Designing a minibinder against a DUF6023 family protein

How does a small protein hold on to a surface of strands and loops that mixes greasy side chains, charges and exposed backbone? Covering nonpolar groups pays, but any polar group stripped of its water needs a new partner. That is the problem posed by this site on a DUF6023 family protein from Actinoplanes, and our candidate is an 84-residue minibinder.

Target sequence: MTGERTRGAILYTTAGVLVAGGATWWTLAAPPSHSDDPLDQRRATVEQLLPDVDGQADASTLTLAAGSDNAIESKPLDTASYRISLICRGASDTSVRVSMSRSGPDSGMGVPCSEGRQPDSFEVGLAGAMRLNVRVGDEGVVIFRYSIQRVID

Starting binder: SNLRAILFKGGYPLGMFIDNIAEVIEELKKYDFEEEIEEIERMFEKAIEEGDEELLKEVQRKYNKLFRKVDRYDKEQRRKAEQQ

The two are predicted to dock like this:
Amino acid sequence: MTGERTRGAILYTTAGVLVAGGATWWTLAAPPSHSDDPLDQRRATVEQLLPDVDGQADASTLTLAAGSDNAIESKPLDTASYRISLICRGASDTSVRVSMSRSGPDSGMGVPCSEGRQPDSFEVGLAGAMRLNVRVGDEGVVIFRYSIQRVID
Amino acid sequence: SNLRAILFKGGYPLGMFIDNIAEVIEELKKYDFEEEIEEIERMFEKAIEEGDEELLKEVQRKYNKLFRKVDRYDKEQRRKAEQQ
Repeated sequence: MTGERTRGAILYTTAGVLVAGGATWWTLAAPPSHSDDPLDQRRATVEQLLPDVDGQADASTLTLAAGSDNAIESKPLDTASYRISLICRGASDTSVRVSMSRSGPDSGMGVPCSEGRQPDSFEVGLAGAMRLNVRVGDEGVVIFRYSIQRVID
Repeated sequence: SNLRAILFKGGYPLGMFIDNIAEVIEELKKYDFEEEIEEIERMFEKAIEEGDEELLKEVQRKYNKLFRKVDRYDKEQRRKAEQQ
């Protein structure tokens, strides 16, 4: 698809024709690009549904290619319990498989990247860092976002 | 049987808990929680052997609680060091 060939892949830099331009001013309080590019819209959506919060241990939004295997490692973490939240968006029938195995196992969870899904959230004990393996299905490119919040008693 | 595949269909947290536990449990051994770790390991082995989903959820809760306990312990040690 020509629209997926990165016309909107520049999440942080490109304002649409009708949005205030200047890639760098979007780095903080500026609204996300509202271009017609589906990737820009999906990136804005995942960041709205799973926003950055003060005191979070880490968070990131990634554009992941169809059929790819991706190793993701967070910033360093103290040994503690954390709440991990995940969300994925893509075209119809896109999905990812997410695991924490160093070997890329069959035991991960399937996460549909369909519209309307809320972030999936779970508590997990971590030491050193969070490490995820994310395999993208062959159906299309996805926007994948995670956040990590330390569990406070 | 293919217990791991069955637990994967049940979704996170059980599948990813299994993936994660072996990697991080060694870190816990530098804290004096050996008895709690052994209990968690015994319960985990039993739950896998019997395919007991409710026991696996209990194991997951105890595992997460142990990590919260480690966090509290480290915070307390830091506080004591600051007080002299």

All structures and outcomes here are model predictions, and experiments might show otherwise.

In the starting model, the binder's first helix lies against the target around Met100, with binder Met16 touching target Val98, Ser99, Met100, Met109 and Phe122. Its third helix faces the target around Ala80, Glu123 and Arg150. Each mutant carries one substitution in the binder, made on the best design so far and compared with it.

1. How does p.Phe67Met compare with the starting design? Prediction: it probably underperforms by a wide margin. In the binder's third helix, Phe67 rests against target Thr79, Ala80, Ser81, Gly125 and Leu126. With methionine, the complex cannot be modelled reliably, so there are no new contacts to read. Both residues are hydrophobic, but a flexible chain may be a poor replacement for a broad, rigid ring.

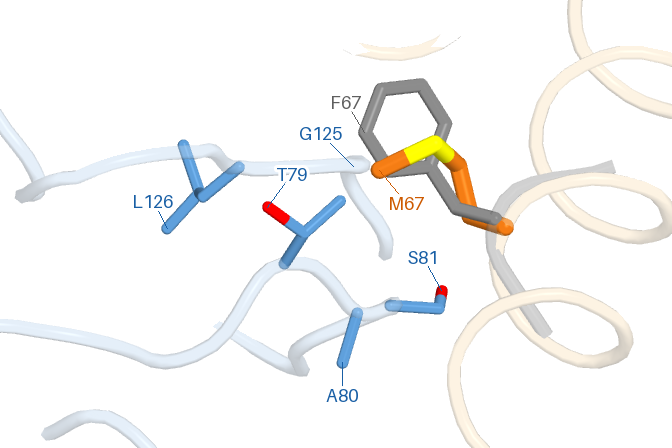
The p.Phe67Met site beside target Thr79, Ala80, Ser81, Gly125 and Leu126, with the old side chain gray, the new one orange and target residues blue. These views use one predicted model apiece and draw its polar contacts as dashes; a bond that most other predictions lack is treated as absent in the text.

2. Does p.Asn64Asp disrupt association with the target? Prediction: yes, severely. Binder Asn64, also in the third helix, lies against target Glu123 and hydrogen-bonds to its backbone. The mutant yields no dependable bound structure. Aspartate keeps the shape, but gives up the amide's hydrogen donor and brings a negative charge toward a glutamate. Either change could contribute.

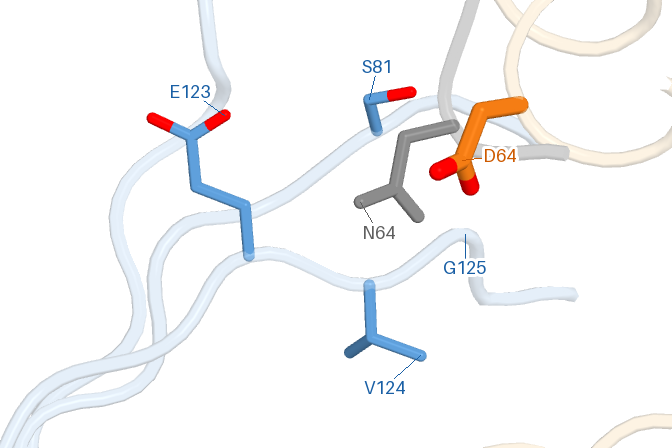
The p.Asn64Asp site with target Ser81, Glu123, Val124 and Gly125.

3. Is binding tighter, looser or the same with p.Asn20Arg? Prediction: much looser. From the binder's first helix, Asn20 touches target Met100 and Val124 and hydrogen-bonds to the backbone of Gly125. Arginine retains only Met100, while binder Asp19 and Glu23 lose contact with target Met100 and Arg102, respectively. The position seems to need a short polar group placed accurately against the backbone.

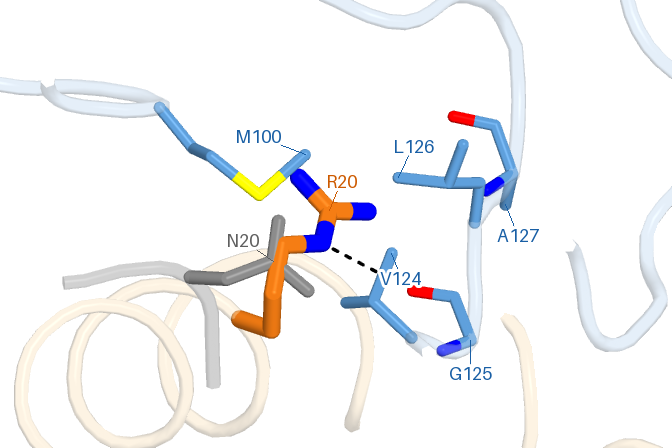
The p.Asn20Arg site with target Met100, Val124, Gly125, Leu126 and Ala127.

4. How does p.Asp71Asn measure up to the best design so far? Prediction: it probably falls far short. Binder Asp71, in the third helix, touches target Ala80 and forms a salt bridge with target Arg150. With asparagine, the binder's placement becomes uncertain. Since size hardly changes, the missing negative charge is the likely cause. After these four mutants, we still hold the starting design.

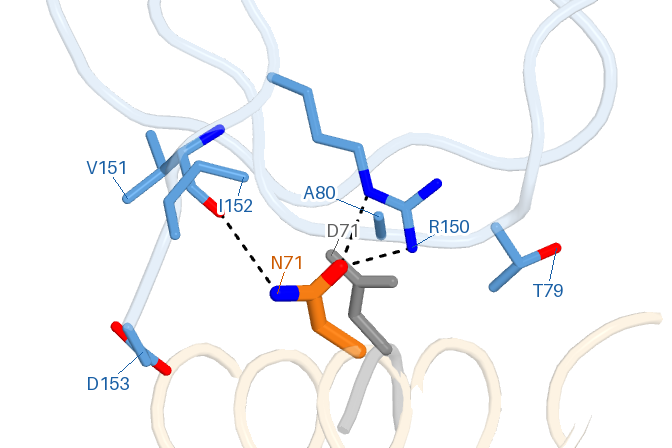
The p.Asp71Asn site with target Thr79, Ala80, Arg150 and Asp153.

5. Does p.Gln60Tyr disrupt association? Prediction: no, it promotes association strongly. Gln60, in the binder's third helix, only grazes target Glu123, whereas tyrosine hydrogen-bonds to that residue's backbone. Binder Pro13 also gains contact with target Met109. There are costs: binder Asn64 gives up its own bond to the Glu123 backbone, and binder Asp19 leaves target Met100. Perhaps the long, rigid tyrosine serves this backbone better than asparagine did. We carry Tyr60 forward.

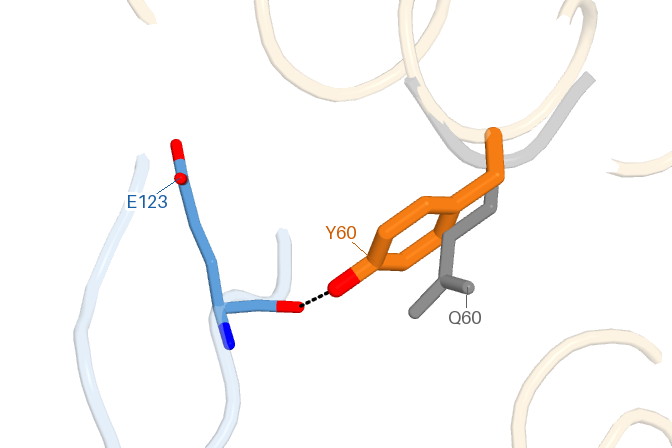
The p.Gln60Tyr site with target Glu123.

6. What is the verdict on p.Asp19Glu: tighter, looser or the same? Prediction: tighter. In the binder's first helix, Asp19 touches target Ser101 and hydrogen-bonds to Ser107. Glutamate keeps those contacts, lies against target Met100, and adds hydrogen bonds to the backbone of Met100 and Ser101. The charge is unchanged, so the extra methylene probably helps by bringing the carboxylate within reach of this loop. The best design so far now has Tyr60 and Glu19.

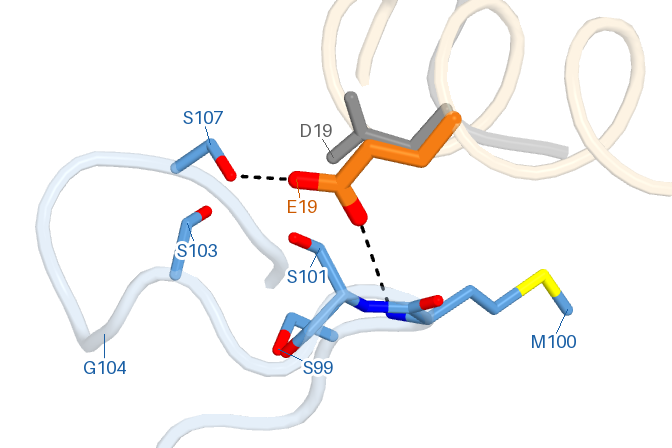
The p.Asp19Glu site with target Ser99, Met100, Ser101 and Ser107.

7. How does p.Pro13His fare against that design? Prediction: it probably does far worse. Pro13, in the binder's second strand, sits against target Met109; histidine meets target Phe122 instead. Binder Tyr12 picks up target Met109 and Asp120, and binder Glu19 picks up target Ser99. Added contacts evidently need not mean a better fit. Proline's compact ring and restricted backbone may set the local shape.

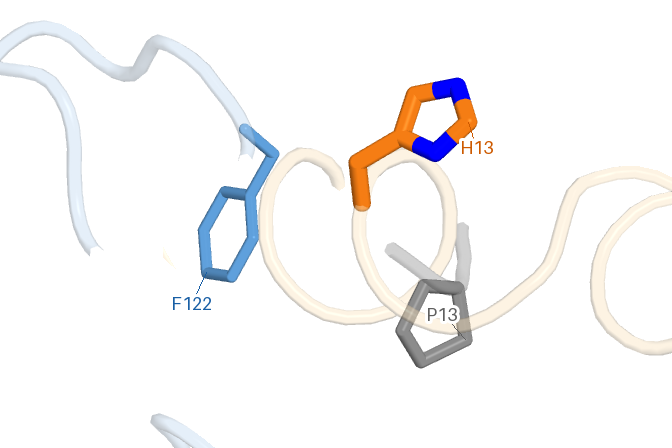
The p.Pro13His site with target Phe122, the old binder overlaid on the new pose.

8. Does p.Asn20Val disrupt association? Prediction: yes, greatly. Like arginine, valine keeps target Met100 but loses Val124 and the hydrogen bond to Gly125. Binder Tyr12, Pro13 and Val24 also lose their respective contacts with target Phe122, Met109 and Ala127. New hydrogen bonds from binder Glu19 and Tyr63 to the target backbone do not compensate. A long charged residue and a small nonpolar one shed the same contacts, suggesting that asparagine's size and amide matter together.

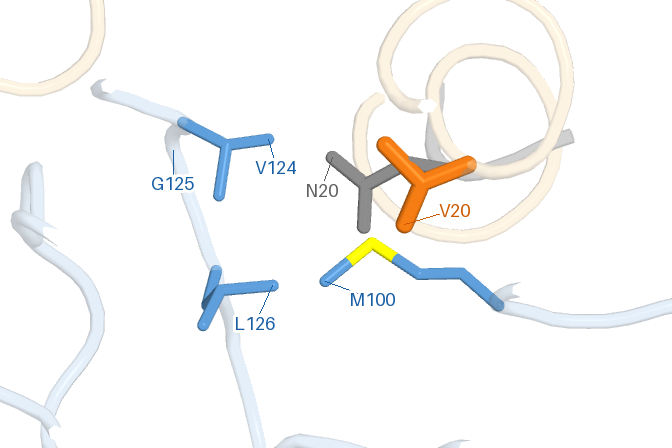
The p.Asn20Val site with target Met100, Val124, Gly125 and Leu126.

9. Does p.Ala5Asn leave binding tighter, looser or the same? Prediction: much looser. Position 5 lies in a binder loop, and neither residue makes a lasting contact with the target. The interface offers no explanation; an effect on the binder's own fold is possible, but only a guess.

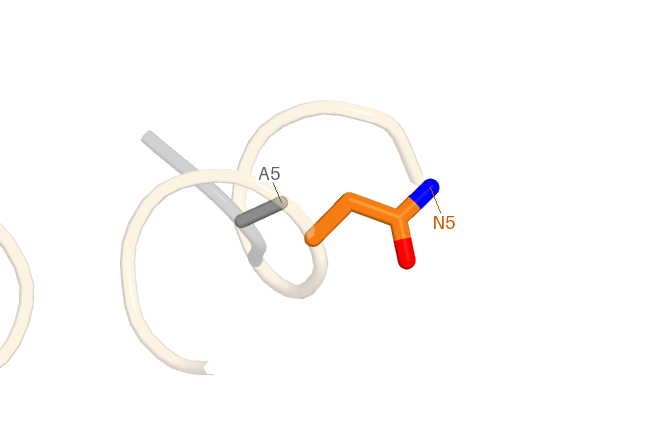
The p.Ala5Asn site, with no target residue near enough to be drawn.

10. How does p.Phe67Val compare with the best design so far? Prediction: it probably trails by a long way. Phe67 now covers target Thr79, Ala80, Ser81 and Gly125, and valine no longer reaches Thr79. Binder Asn20 loses target Val124, and binder Asn64 loses target Glu123, although binder Tyr63 settles against target Gly125 and bonds to its backbone. Valine appears too small to do the ring's work.

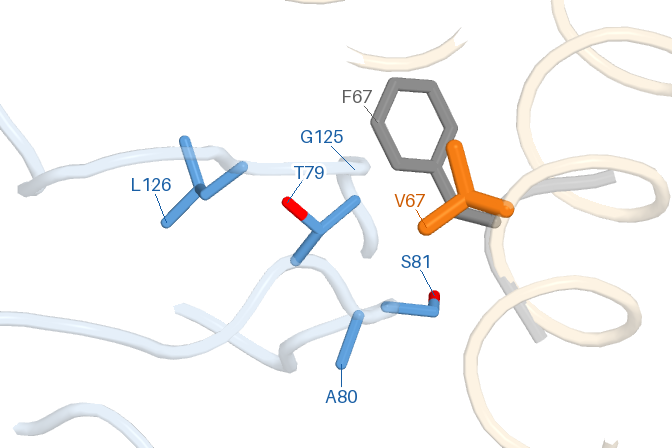
The p.Phe67Val site with target Thr79, Ala80, Ser81, Gly125 and Leu126.

11. Does p.Gly10Asn disrupt association? Prediction: yes, markedly. Gly10, in a binder loop, brushes target Met109, Asp120 and Ser121; asparagine finds no stable partner. Binder Pro13 shifts from target Met109 to Phe122, binder Tyr12 takes up Met109, and binder Arg68 loses its salt bridge to target Asp153. Glycine may permit a backbone shape or a close approach that a side chain hinders.

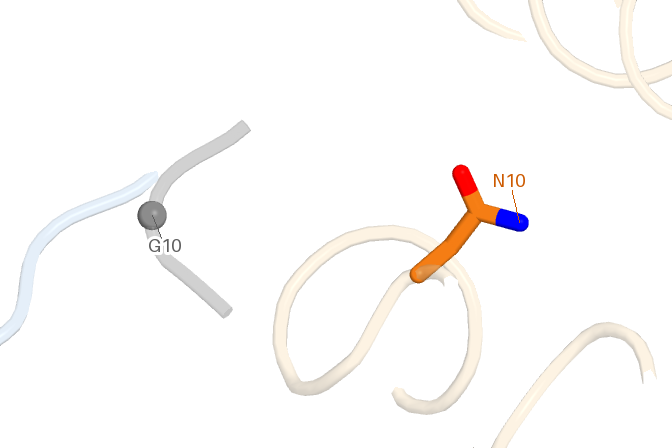
The p.Gly10Asn site, with the old binder overlaid on the new pose and no target residue close enough to draw.

12. Tighter, looser or the same with p.Asp71Ala? Prediction: far looser. Alanine still touches target Ala80, but the salt bridge to target Arg150 is gone. Binder Lys75 no longer sits near that like-charged arginine, and binder Asn64 and Phe67 gain contacts with target Gly125 and Leu126, respectively. None of this offsets the loss. As with asparagine, the evidence points to the carboxylate.

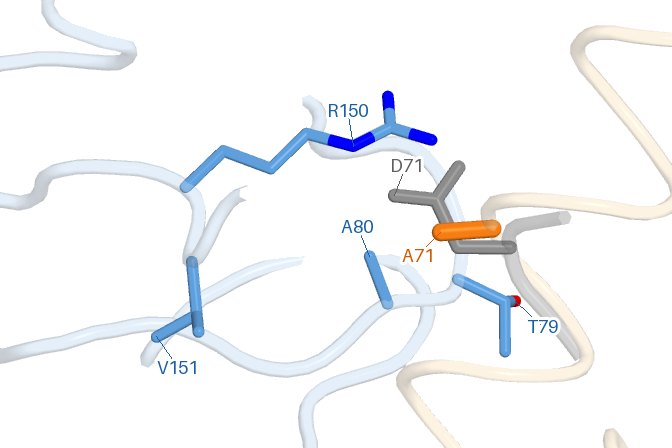
The p.Asp71Ala site with target Thr79, Ala80, Arg150 and Val151.

13. How does p.Tyr12Leu stand against the best design so far? Prediction: it probably underperforms. Both residues reach target Phe122 from the binder's second strand, and in the mutant, binder Tyr63 and Phe67 gain target Gly125 and Leu126, respectively. These contacts do not account for the decline. One aromatic ring may simply meet another better than a branched chain does.

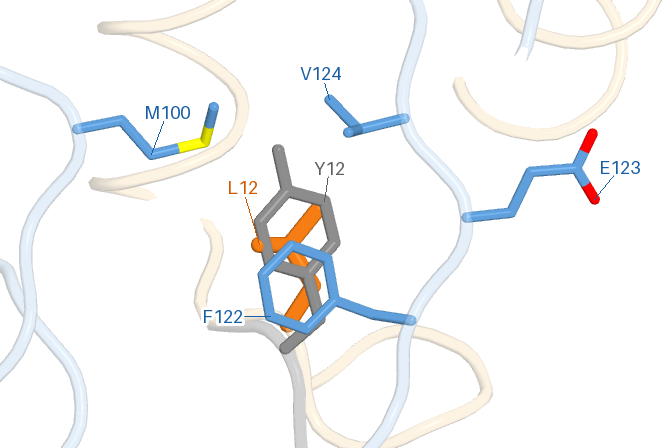
The p.Tyr12Leu site with target Met100, Phe122, Glu123 and Val124.

14. Does p.Phe67Ile disrupt association? Prediction: yes, badly. Isoleucine keeps target Ala80 and Gly125 but misses Thr79 and Ser81. Despite some gains elsewhere, binder Glu19 loses its hydrogen bond to target Ser107, and binder Pro13 and Asn20 lose target Met109 and Val124. Methionine, valine and isoleucine all fall short, so this patch seems to need the breadth of a ring as well as hydrophobicity.

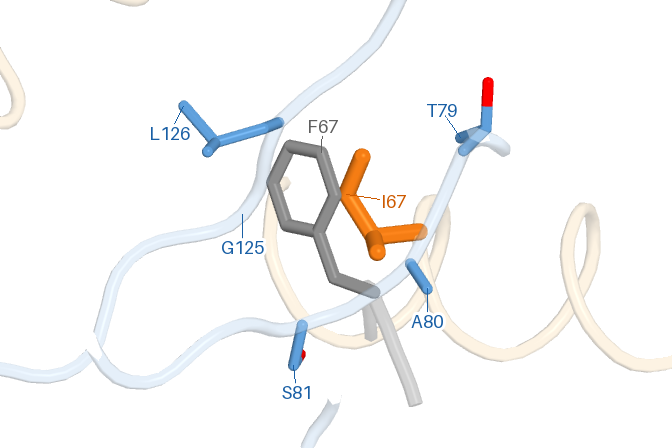
The p.Phe67Ile site with target Thr79, Ala80, Ser81, Gly125 and Leu126.

15. Is binding tighter, looser or unchanged with p.Asp71Leu? Prediction: much looser. Aspartate's contacts with target Ala80 and Arg150 give way to a complex too uncertain to interpret. Leucine branches as aspartate does, but cannot pair with arginine. What do asparagine, alanine and leucine share? None is negatively charged, the simplest explanation for all three results.

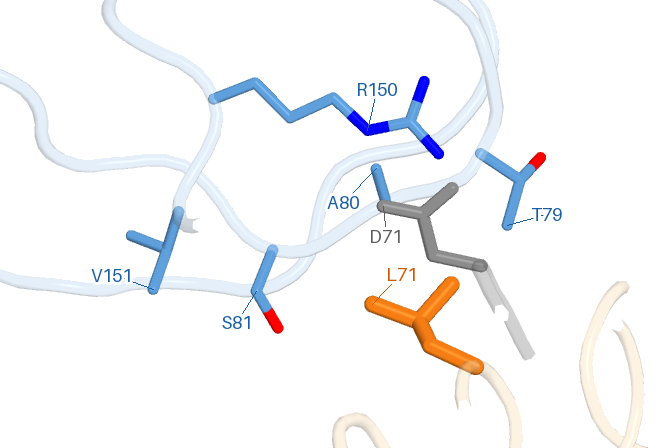
The p.Asp71Leu site with target Thr79, Ala80, Ser81 and Arg150.

16. How does p.Glu27Leu compare with the best design so far? Prediction: it is probably far inferior. Glu27, in the binder's first helix, rests against target Ala127. Leucine might seem a natural partner for alanine, yet no trustworthy bound arrangement emerges. Glutamate had no salt bridge or hydrogen bond with the target to lose, so the size of the drop remains unexplained.

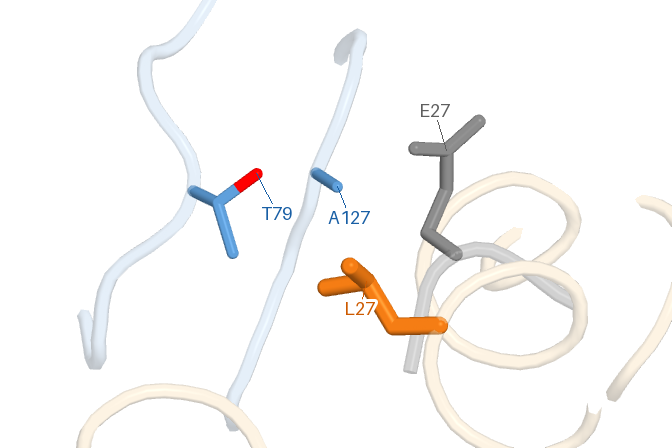
The p.Glu27Leu site with target Thr79 and Ala127.

17. Does p.Arg68Gln disrupt association? Prediction: yes, strongly. From the binder's third helix, Arg68 lies against target Ser81, Val151 and Asp153 and forms salt bridges with Glu123 and Asp153. Glutamine merely touches Asp153. Binder Asn64 gains a bond to the backbone of target Gly125, while binder Pro13 loses target Met109. Spanning these acids probably takes both arginine's length and its positive charge.

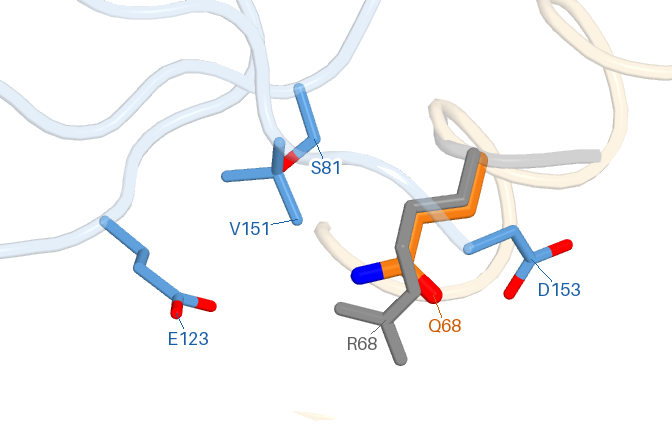
The p.Arg68Gln site with target Ser81, Glu123, Val151 and Asp153.

18. What is the verdict on p.Asn64His: tighter, looser or the same? Prediction: far looser. Binder Asn64 now only rests against target Glu123, yet histidine leaves the complex without a reliable structure. The ring may be too bulky here. Since aspartate also fared poorly, though before Tyr60 arrived, a small, neutral amide seems to suit this position.

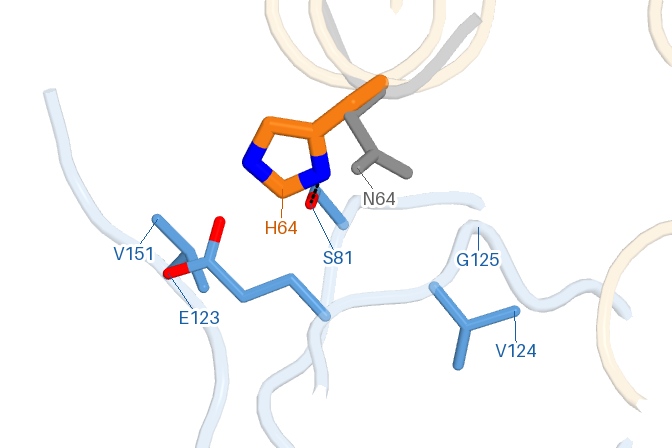
The p.Asn64His site with target Ser81, Glu123, Val124 and Gly125.

The best design overall is mutant 6, which combines p.Gln60Tyr and p.Asp19Glu. It is predicted to bind far better than the starting design, and its interface is modelled with confidence.

Final binder: SNLRAILFKGGYPLGMFIENIAEVIEELKKYDFEEEIEEIERMFEKAIEEGDEELLKEVYRKYNKLFRKVDRYDKEQRRKAEQQ

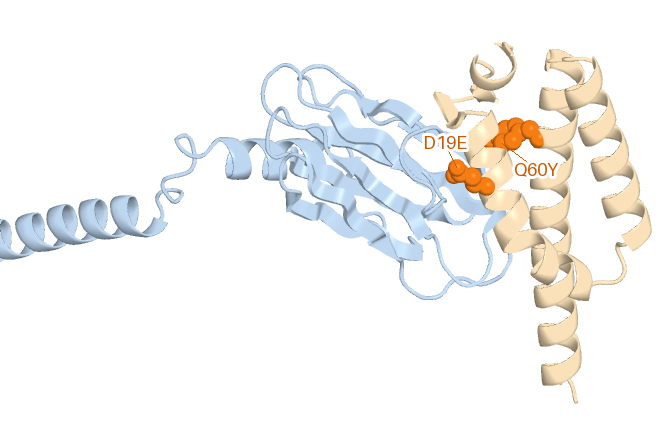
The final complex, with the target pale blue, the binder pale orange, and the side chains changed by p.Asp19Glu and p.Gln60Tyr as orange spheres.

What, then, does this target want? The predictions favor polar side chains of the right length to reach its backbone: binder Tyr60 for target Glu123, binder Glu19 for target Met100 and Ser101, and binder Asn20 for target Gly125. They favor a broad aromatic ring at binder position 67, across target Thr79, Ala80, Ser81 and Gly125, and, less strongly, tyrosine at position 12 against target Phe122. They also favor matched charges, with binder Asp71 facing target Arg150 and binder Arg68 spanning target Glu123 and Asp153. Binder Met16 covers the target's hydrophobic patch and binder Arg72 pairs with target Asp153, though neither was varied.

The predictions argue against neutralizing binder position 68 or 71, trading the aromatic rings for aliphatic chains, or putting an acid or a bulky ring at position 64. They also favor retaining binder Ala5, Gly10, Pro13 and Glu27, where modest or absent contact with the target is no guarantee that a substitution will be tolerated.